# Shaping a minibinder against cyanobacterial BolA

The target is a BolA protein from cyanobacteria (Cyanophyceae), possibly a single domain of it.

Target sequence: MLTPDYLRQHLMEKLQALHVQVEDESHLHIGHGGGTGGHYRVQVVSPLFVGKTTLQRHRLVYAALAEHMGRSIHALALQTYSPEEVSAQGIPEEIS

The starting binder is a helical protein of 79 residues: SVLEDVKFLRLAAKSGDIGLMKQVLIELRKDAKAEFGKMTKSQKKEMRSLLIRVAESFKKKDYGLAEKSMERIEEIFNQ

Here is the predicted structure of the unmutated complex.
């Protein structure tokens, strides 16, 4: 079973992340299919994101989660940051 | 690369993120066009048709045709 803790640990490893936060937001999306699958909000801070556009960063996250997309994960809201972005201003909010 | 773009487009489609799908489609067209110098005239004609078909299929929510079209793009690039 997919859990926020599993997702966090998986993304930490796959993206060599300094920080990952995962929230299960499935209760906010009534009417979507997949009662066992979830809607997740994910924040990732990773050195792999340095020099990359938002699209390129999202590609890396989606690739790391590919086996779960459309099965255990029905919606994914992403906030992706480089370490410099976090240390300079805190974690800025990005619209997914 | 074209193959990576197709994989990403499938994932974006599974998430239902229309905005992301549009961005990935733009990237796919750019990467495919960058490869035209390596294609025969026939391959370029087919690739242009496939790129149009993928975009149109997603717009019409014809996911079966979208998948067939993406598979054909992958076949062209899996030499």

The target's site combines a helical face, carrying Leu55, His58, Arg59, Tyr62 and Ala66, with a loop containing Met69, Gly70, Ile73 and His74, followed by a strand through Ala75, Leu76 and Ala77. All structures and binding effects described here are computed predictions, not laboratory measurements.

At the start, the binder's first helix lays Phe8 and Leu11 against this surface, while its Glu4 forms a salt bridge with target Arg59. Its second helix contributes Leu20, Gln23 and Glu27. Each design modifies the running best, which is initially this starting binder.

## Design 1

Asp5→Asn and Ser15→Ala together have a negative predicted effect. Binder Asp5, in the first helix, has no steady partner, but Ser15, in the following loop, rests against target Tyr62 and hydrogen-bonds to it. Alanine lacks the hydroxyl for such a bond, which may matter, although the variant cannot be placed reliably on the target.

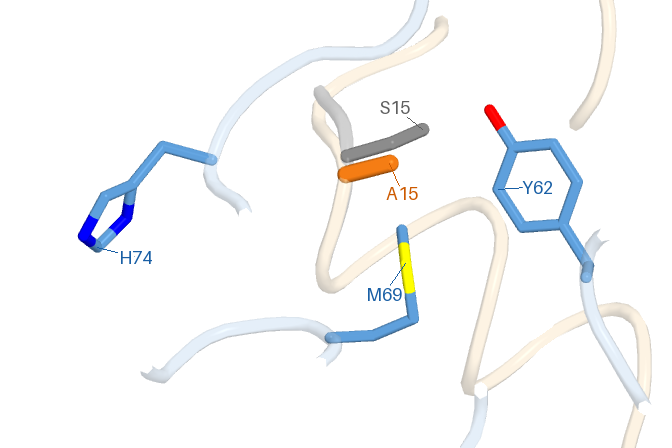
Ser15→Ala is shown near target Tyr62, Met69 and His74, with the old side chain gray, the new one orange and target residues blue. Throughout, dashed lines are the polar contacts of just the one model drawn; the description keeps to bonds found in a majority of the models.

## Design 2

With Phe8→Tyr and Leu20→Phe, the binder is predicted to bind more weakly. Its Phe8 sits among target Leu55, His58, Arg59 and Tyr62, and its Leu20 also meets Tyr62. An added hydroxyl and a bulkier neighbor could crowd this patch, but no dependable complex emerges to confirm that.

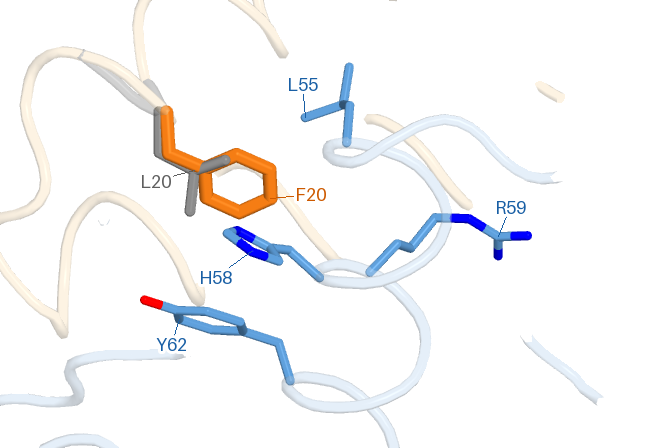
Leu20→Phe is overlaid on the earlier pose beside target Leu55, His58, Arg59 and Tyr62.

## Design 3

Leu11→Tyr with Ser15→His is computed to be unfavorable. Binder Leu11 fits against target Tyr62, Ala66 and Met69, a largely nonpolar surface suited to leucine. Both replacements introduce larger, polar rings that may fit it poorly, though their actual contacts are uncertain.

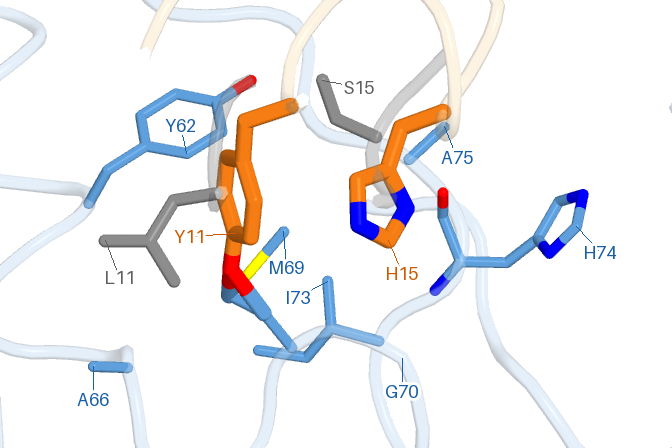
Leu11→Tyr and Ser15→His appear with target Tyr62, Ala66, Met69 and His74.

## Design 4

Asp17→Lys alone lowers predicted affinity. The binder's loop aspartate only grazes target Tyr62, and the variant has no trustworthy placement. The contacts do not explain the cost of this charge reversal.

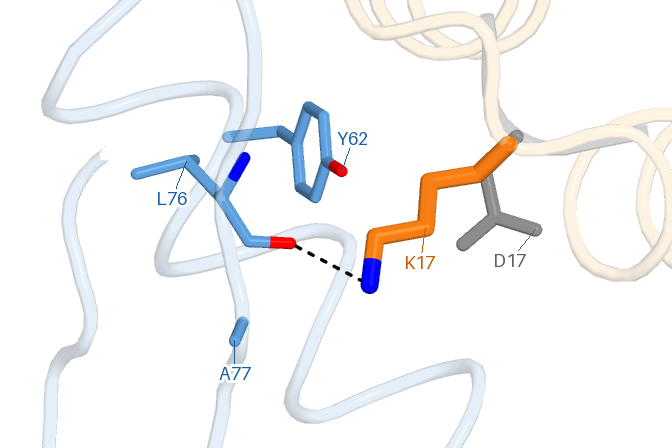
Asp17→Lys is drawn near target Tyr62, Leu76 and Ala77.

## Design 5

Phe8→Arg, Leu11→Ile and Ala12→Thr make a poorer predicted binder. Arginine puts a positive charge where the binder's aromatic ring lay against target Arg59, so repulsion is plausible. Isoleucine and threonine branch close to the backbone, which generally suits a helix less well than leucine and alanine. With the binding geometry unresolved, none can be singled out.

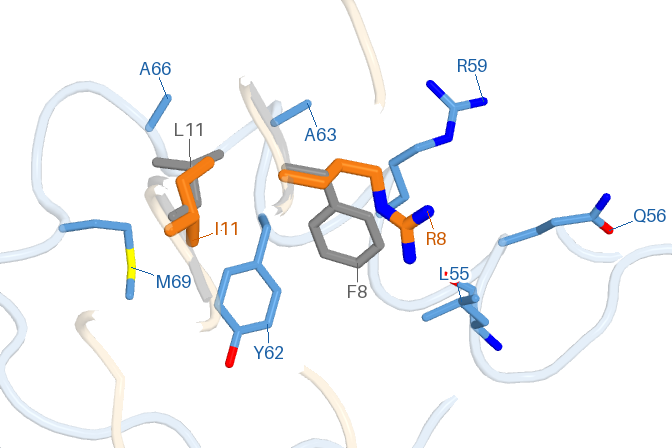
Phe8→Arg and Leu11→Ile are superimposed on the earlier pose near target Leu55, Arg59, Tyr62 and Met69.

## Design 6

For Glu4→Trp with Ser15→Pro, the predicted effect is negative. Tryptophan cannot reproduce the salt bridge to target Arg59, and proline has no hydroxyl to offer target Tyr62. Either loss could contribute, but where this variant sits is unclear.

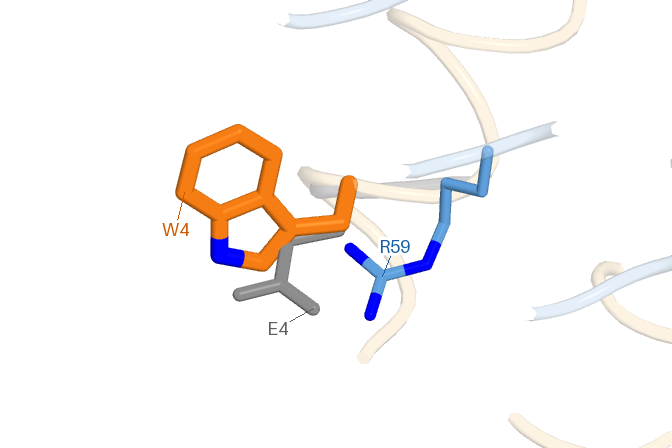
Glu4→Trp is laid onto the earlier pose beside target Arg59.

## Design 7

Ser15→Ala by itself is predicted to bind more weakly. This isolates one replacement from Design 1 and suggests that, in the starting binder, the serine's hydrogen bond to target Tyr62 helps position the loop. The alanine variant finds no convincing placement.

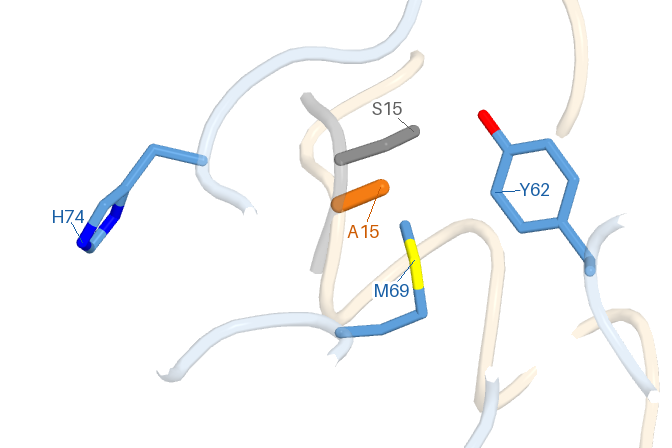
Ser15→Ala is seen with target Tyr62, Met69 and His74.

## Design 8

After Ala12→Phe and Ser15→Asp, predicted affinity is lower. Binder Ala12 just brushes target Tyr62, and a phenyl ring may need more room than is available. Aspartate adds a charge where serine lay against that same tyrosine, and partly burying a charge is usually costly. Neither idea can be checked, because the modelled complex is unreliable.

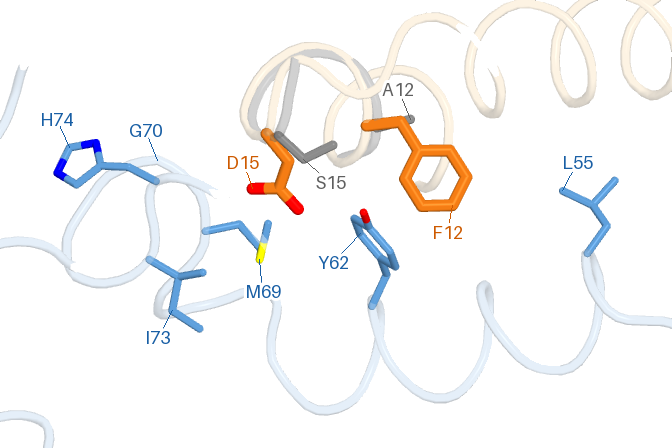
Ala12→Phe and Ser15→Asp are overlaid on the earlier pose near target Leu55, Tyr62, Met69 and His74.

## Design 9

Phe8→Asp, Ala12→Met and Asp17→Leu leave predicted affinity about unchanged. The binder shifts: its Asp8 forms a salt bridge with target Arg59, its Leu17 settles against target Tyr62, Ile73 and Leu76, and its Met12 finds no steady partner. Binder Leu20 also reaches target Leu55 and His58.

Meanwhile, binder Glu4 trades its salt bridge with target Arg59 for a backbone hydrogen bond, and binder Leu11 and Lys14 lose their packing against target Tyr62 and Met69, respectively. Gains and losses appear to cancel, and the starting binder remains the running best.

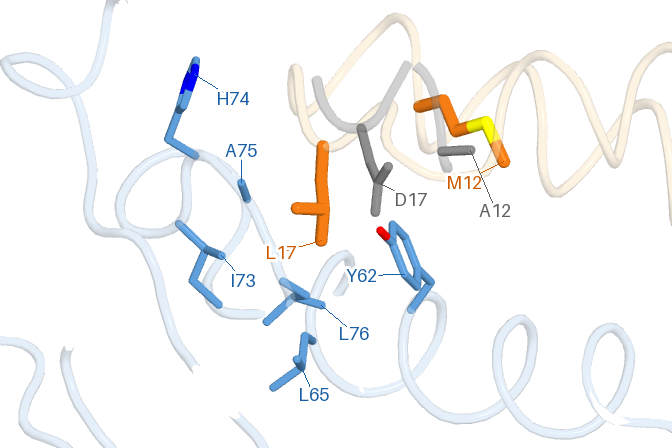
Asp17→Leu and Ala12→Met are shown near target Tyr62, Ile73 and Leu76, with the old binder laid onto the new pose.

## Design 10

Gly16→Pro, Gly19→Glu and Glu71→Lys are together computed to be favorable. These binder positions lie in the loop, second helix and fourth helix, respectively, and none has a steady target contact before or after. Binder Ser15 even loses its hydrogen bond and close packing with target Tyr62, so the contacts do not explain the gain.

Proline restricts a loop, and glutamate favors a helix more than glycine does, so the binder may hold its shape better. All three replacements carry forward in the new running best.

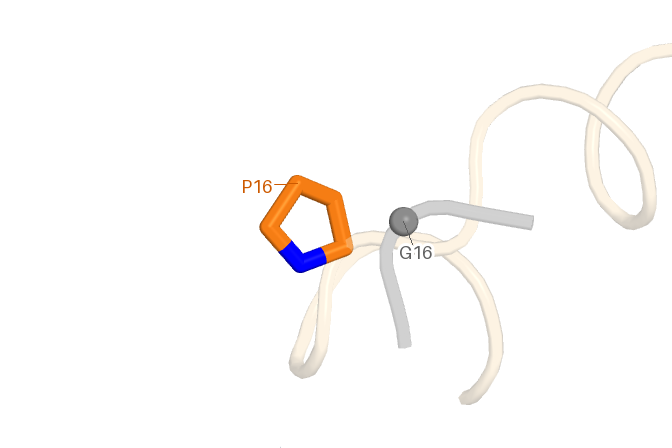
Gly16→Pro is shown with no target residue near enough to draw.

## Design 11

Lys14→Phe yields a much poorer predicted binder. The lysine, near the end of the binder's first helix, leans on target Met69. Its flexible chain can offer nonpolar contact while leaving its charge in water, which a rigid ring may be unable to imitate. The variant's own position is uncertain.

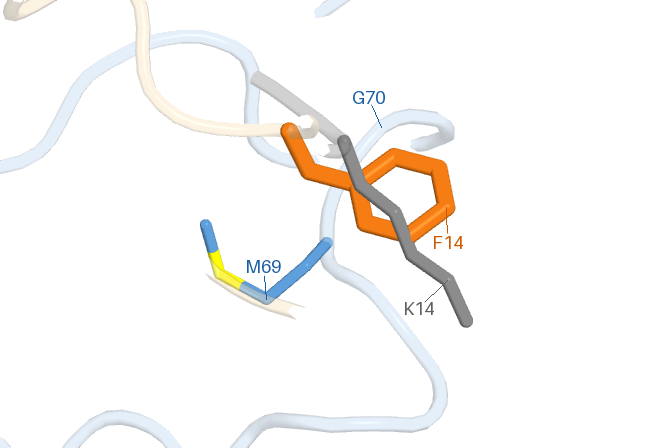
Lys14→Phe is superimposed on the earlier pose beside target Met69 and Gly70.

## Design 12

With Ser15→Ala and Asp17→Lys, the binder is predicted to bind far more tightly. Its Ser15 only skims target Tyr62, Met69 and His74 in the running best, whereas Ala15 nestles against target His74 and Ala75. Binder position 17 exchanges a faint contact with target Tyr62 for faint ones with target Leu76, Ala77 and Leu78.

Each replacement alone is computed to be unfavorable in the starting binder. Here the serine's hydrogen bond is already gone, so alanine may have less to lose. The reversal could reflect the changed background, the pairing or both. This design becomes the running best.

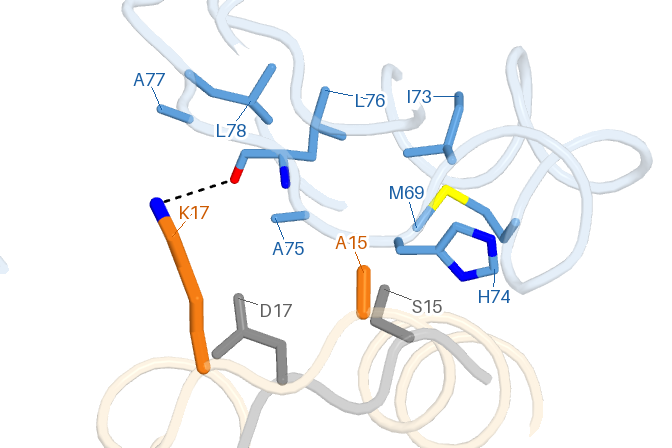
Ser15→Ala and Asp17→Lys appear alongside target His74, Ala75, Leu76, Ala77 and Leu78.

## Design 13

Asp5→Asn has a strongly negative predicted effect. In the running best, binder Asp5 now forms a salt bridge with target Arg59, and neutral asparagine keeps only a hydrogen bond. Binder Glu4 loses its bridge too, and binder Phe8 and Gln23 come away from target Leu55.

New contacts from binder Ala12 and Ala15 to target Tyr62, and from binder Leu20 to target His58, do not compensate. Since aspartate and asparagine are similar in size, charge is the likely difference.

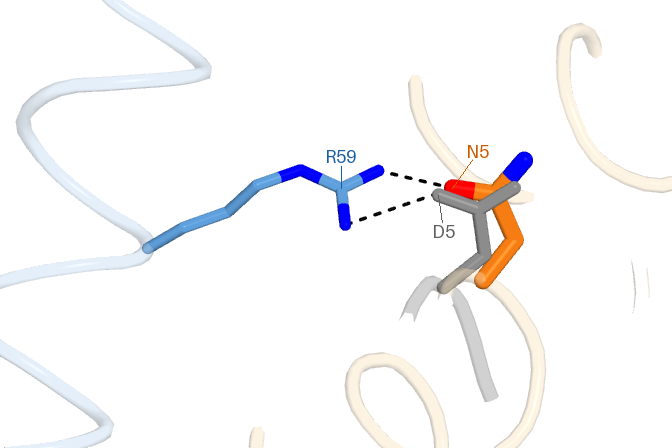
Asp5→Asn is drawn beside target Arg59.

## Design 14

Ala13→Leu, Ala15→Ser and Pro16→Gly give much lower predicted affinity. Binder Ala13 has no steady partner, while Ala15 lies against target His74 and Ala75, and binder Pro16 lightly touches that histidine. Restoring serine and glycine may loosen the loop, but the leucine could also contribute, and no reliable complex is available to distinguish them.

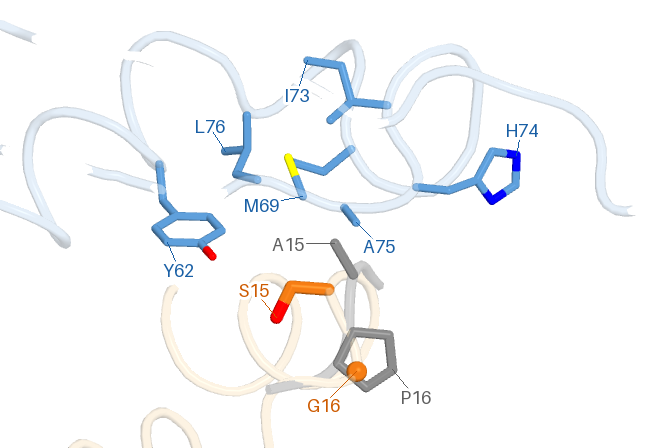
Ala15→Ser and Pro16→Gly are shown near target Tyr62, Met69, His74 and Ala75.

## Design 15

Asp31→Glu makes a better predicted binder. Neither side chain at this second-helix position steadily touches the target, although binder Glu4 gains packing against target Arg59. Glutamate generally suits helices better than aspartate, so the benefit may be indirect. The replacement joins the running best.

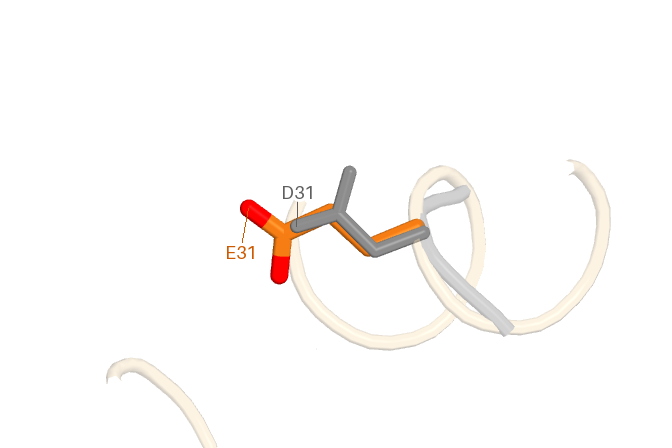
Asp31→Glu is pictured without target residues, as none lies close enough.

## Design 16

Asp5→Asn with Val6→Leu is computed to be unfavorable. The salt bridge from binder position 5 to target Arg59 again becomes a hydrogen bond. Position 6 makes no steady contact with either side chain, and added packing between binder Glu27 and target Leu55 does not rescue the design. As in Design 13, the lost charge is the likely cause.

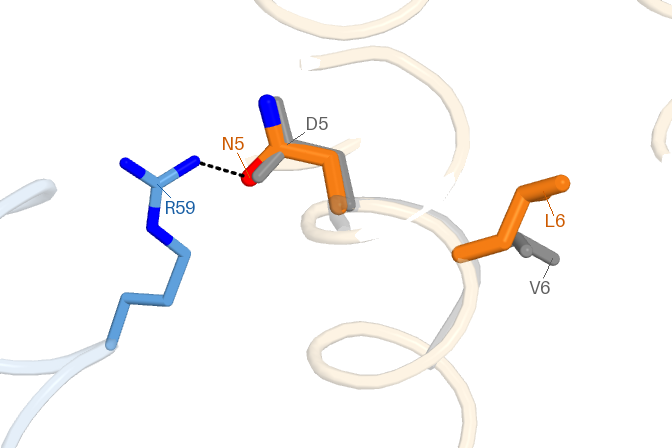
Asp5→Asn and Val6→Leu appear with target Arg59.

## Design 17

With Ala15→Leu, the binder is predicted to bind far more weakly. Alanine rests on target His74 in the running best, while leucine also reaches target Met69, Ile73 and Ala75. However, binder Lys14 loses its contact with target Gly70. The larger side chain may disturb the fit around the target's loop even as it touches more of it.

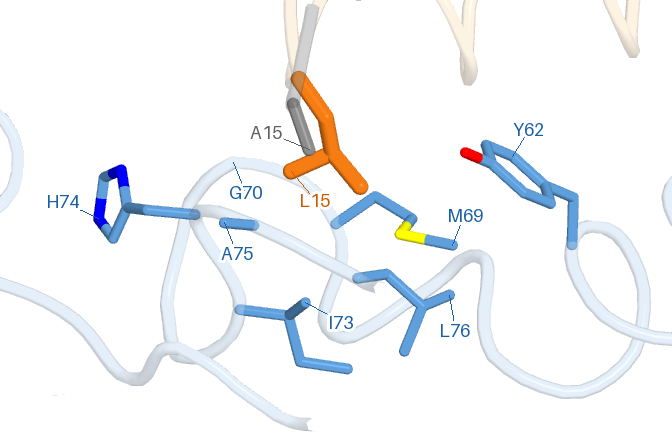
Ala15→Leu is shown among target Met69, Gly70, Ile73, His74 and Ala75.

## The resulting binder

The overall best is Design 15, with a confidently modelled interface and far higher predicted affinity than the start. It carries Ser15→Ala, Gly16→Pro, Asp17→Lys, Gly19→Glu, Asp31→Glu and Glu71→Lys.

Final sequence: SVLEDVKFLRLAAKAPKIELMKQVLIELRKEAKAEFGKMTKSQKKEMRSLLIRVAESFKKKDYGLAEKSMKRIEEIFNQ

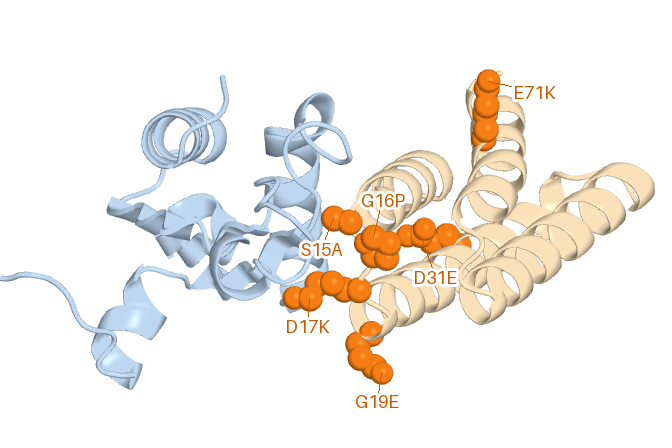
The whole final complex shows the target in pale blue and the binder in pale orange, with side chains that differ from the start as orange spheres.

## What this target wants from a binder

The predictions favor a nonpolar center with acidic residues beside it. Binder Phe8 covers target Leu55, His58, Arg59 and Tyr62, and binder Leu11 spans target Tyr62, Ala66 and Met69. Binder Leu20 and Gln23 complete the packing on target Tyr62 and Leu55, respectively. Binder Glu4 and Asp5 both form salt bridges with target Arg59, with the clearest evidence for a negative charge at position 5.

Near the target's loop and strand, the favored binder has a flexible Lys14 against target Met69 and Gly70, a small Ala15 against target His74, and a Lys17 that hydrogen-bonds to the backbone of target Leu76. The alanine and Lys17 are favored as a pair, in a binder already carrying Pro16, Glu19 and Lys71. Replacements away from the interface can also help, possibly by steadying the fold.

The predictions argue against neutralizing binder position 5, or placing phenylalanine at 14 or leucine at 15. Larger rings at 8, 11 and 20 also fare poorly, though they are tested only in combinations. Additional contacts alone do not make a better predicted binder, and a replacement that is unfavorable in one setting can be worth revisiting once its neighbors change.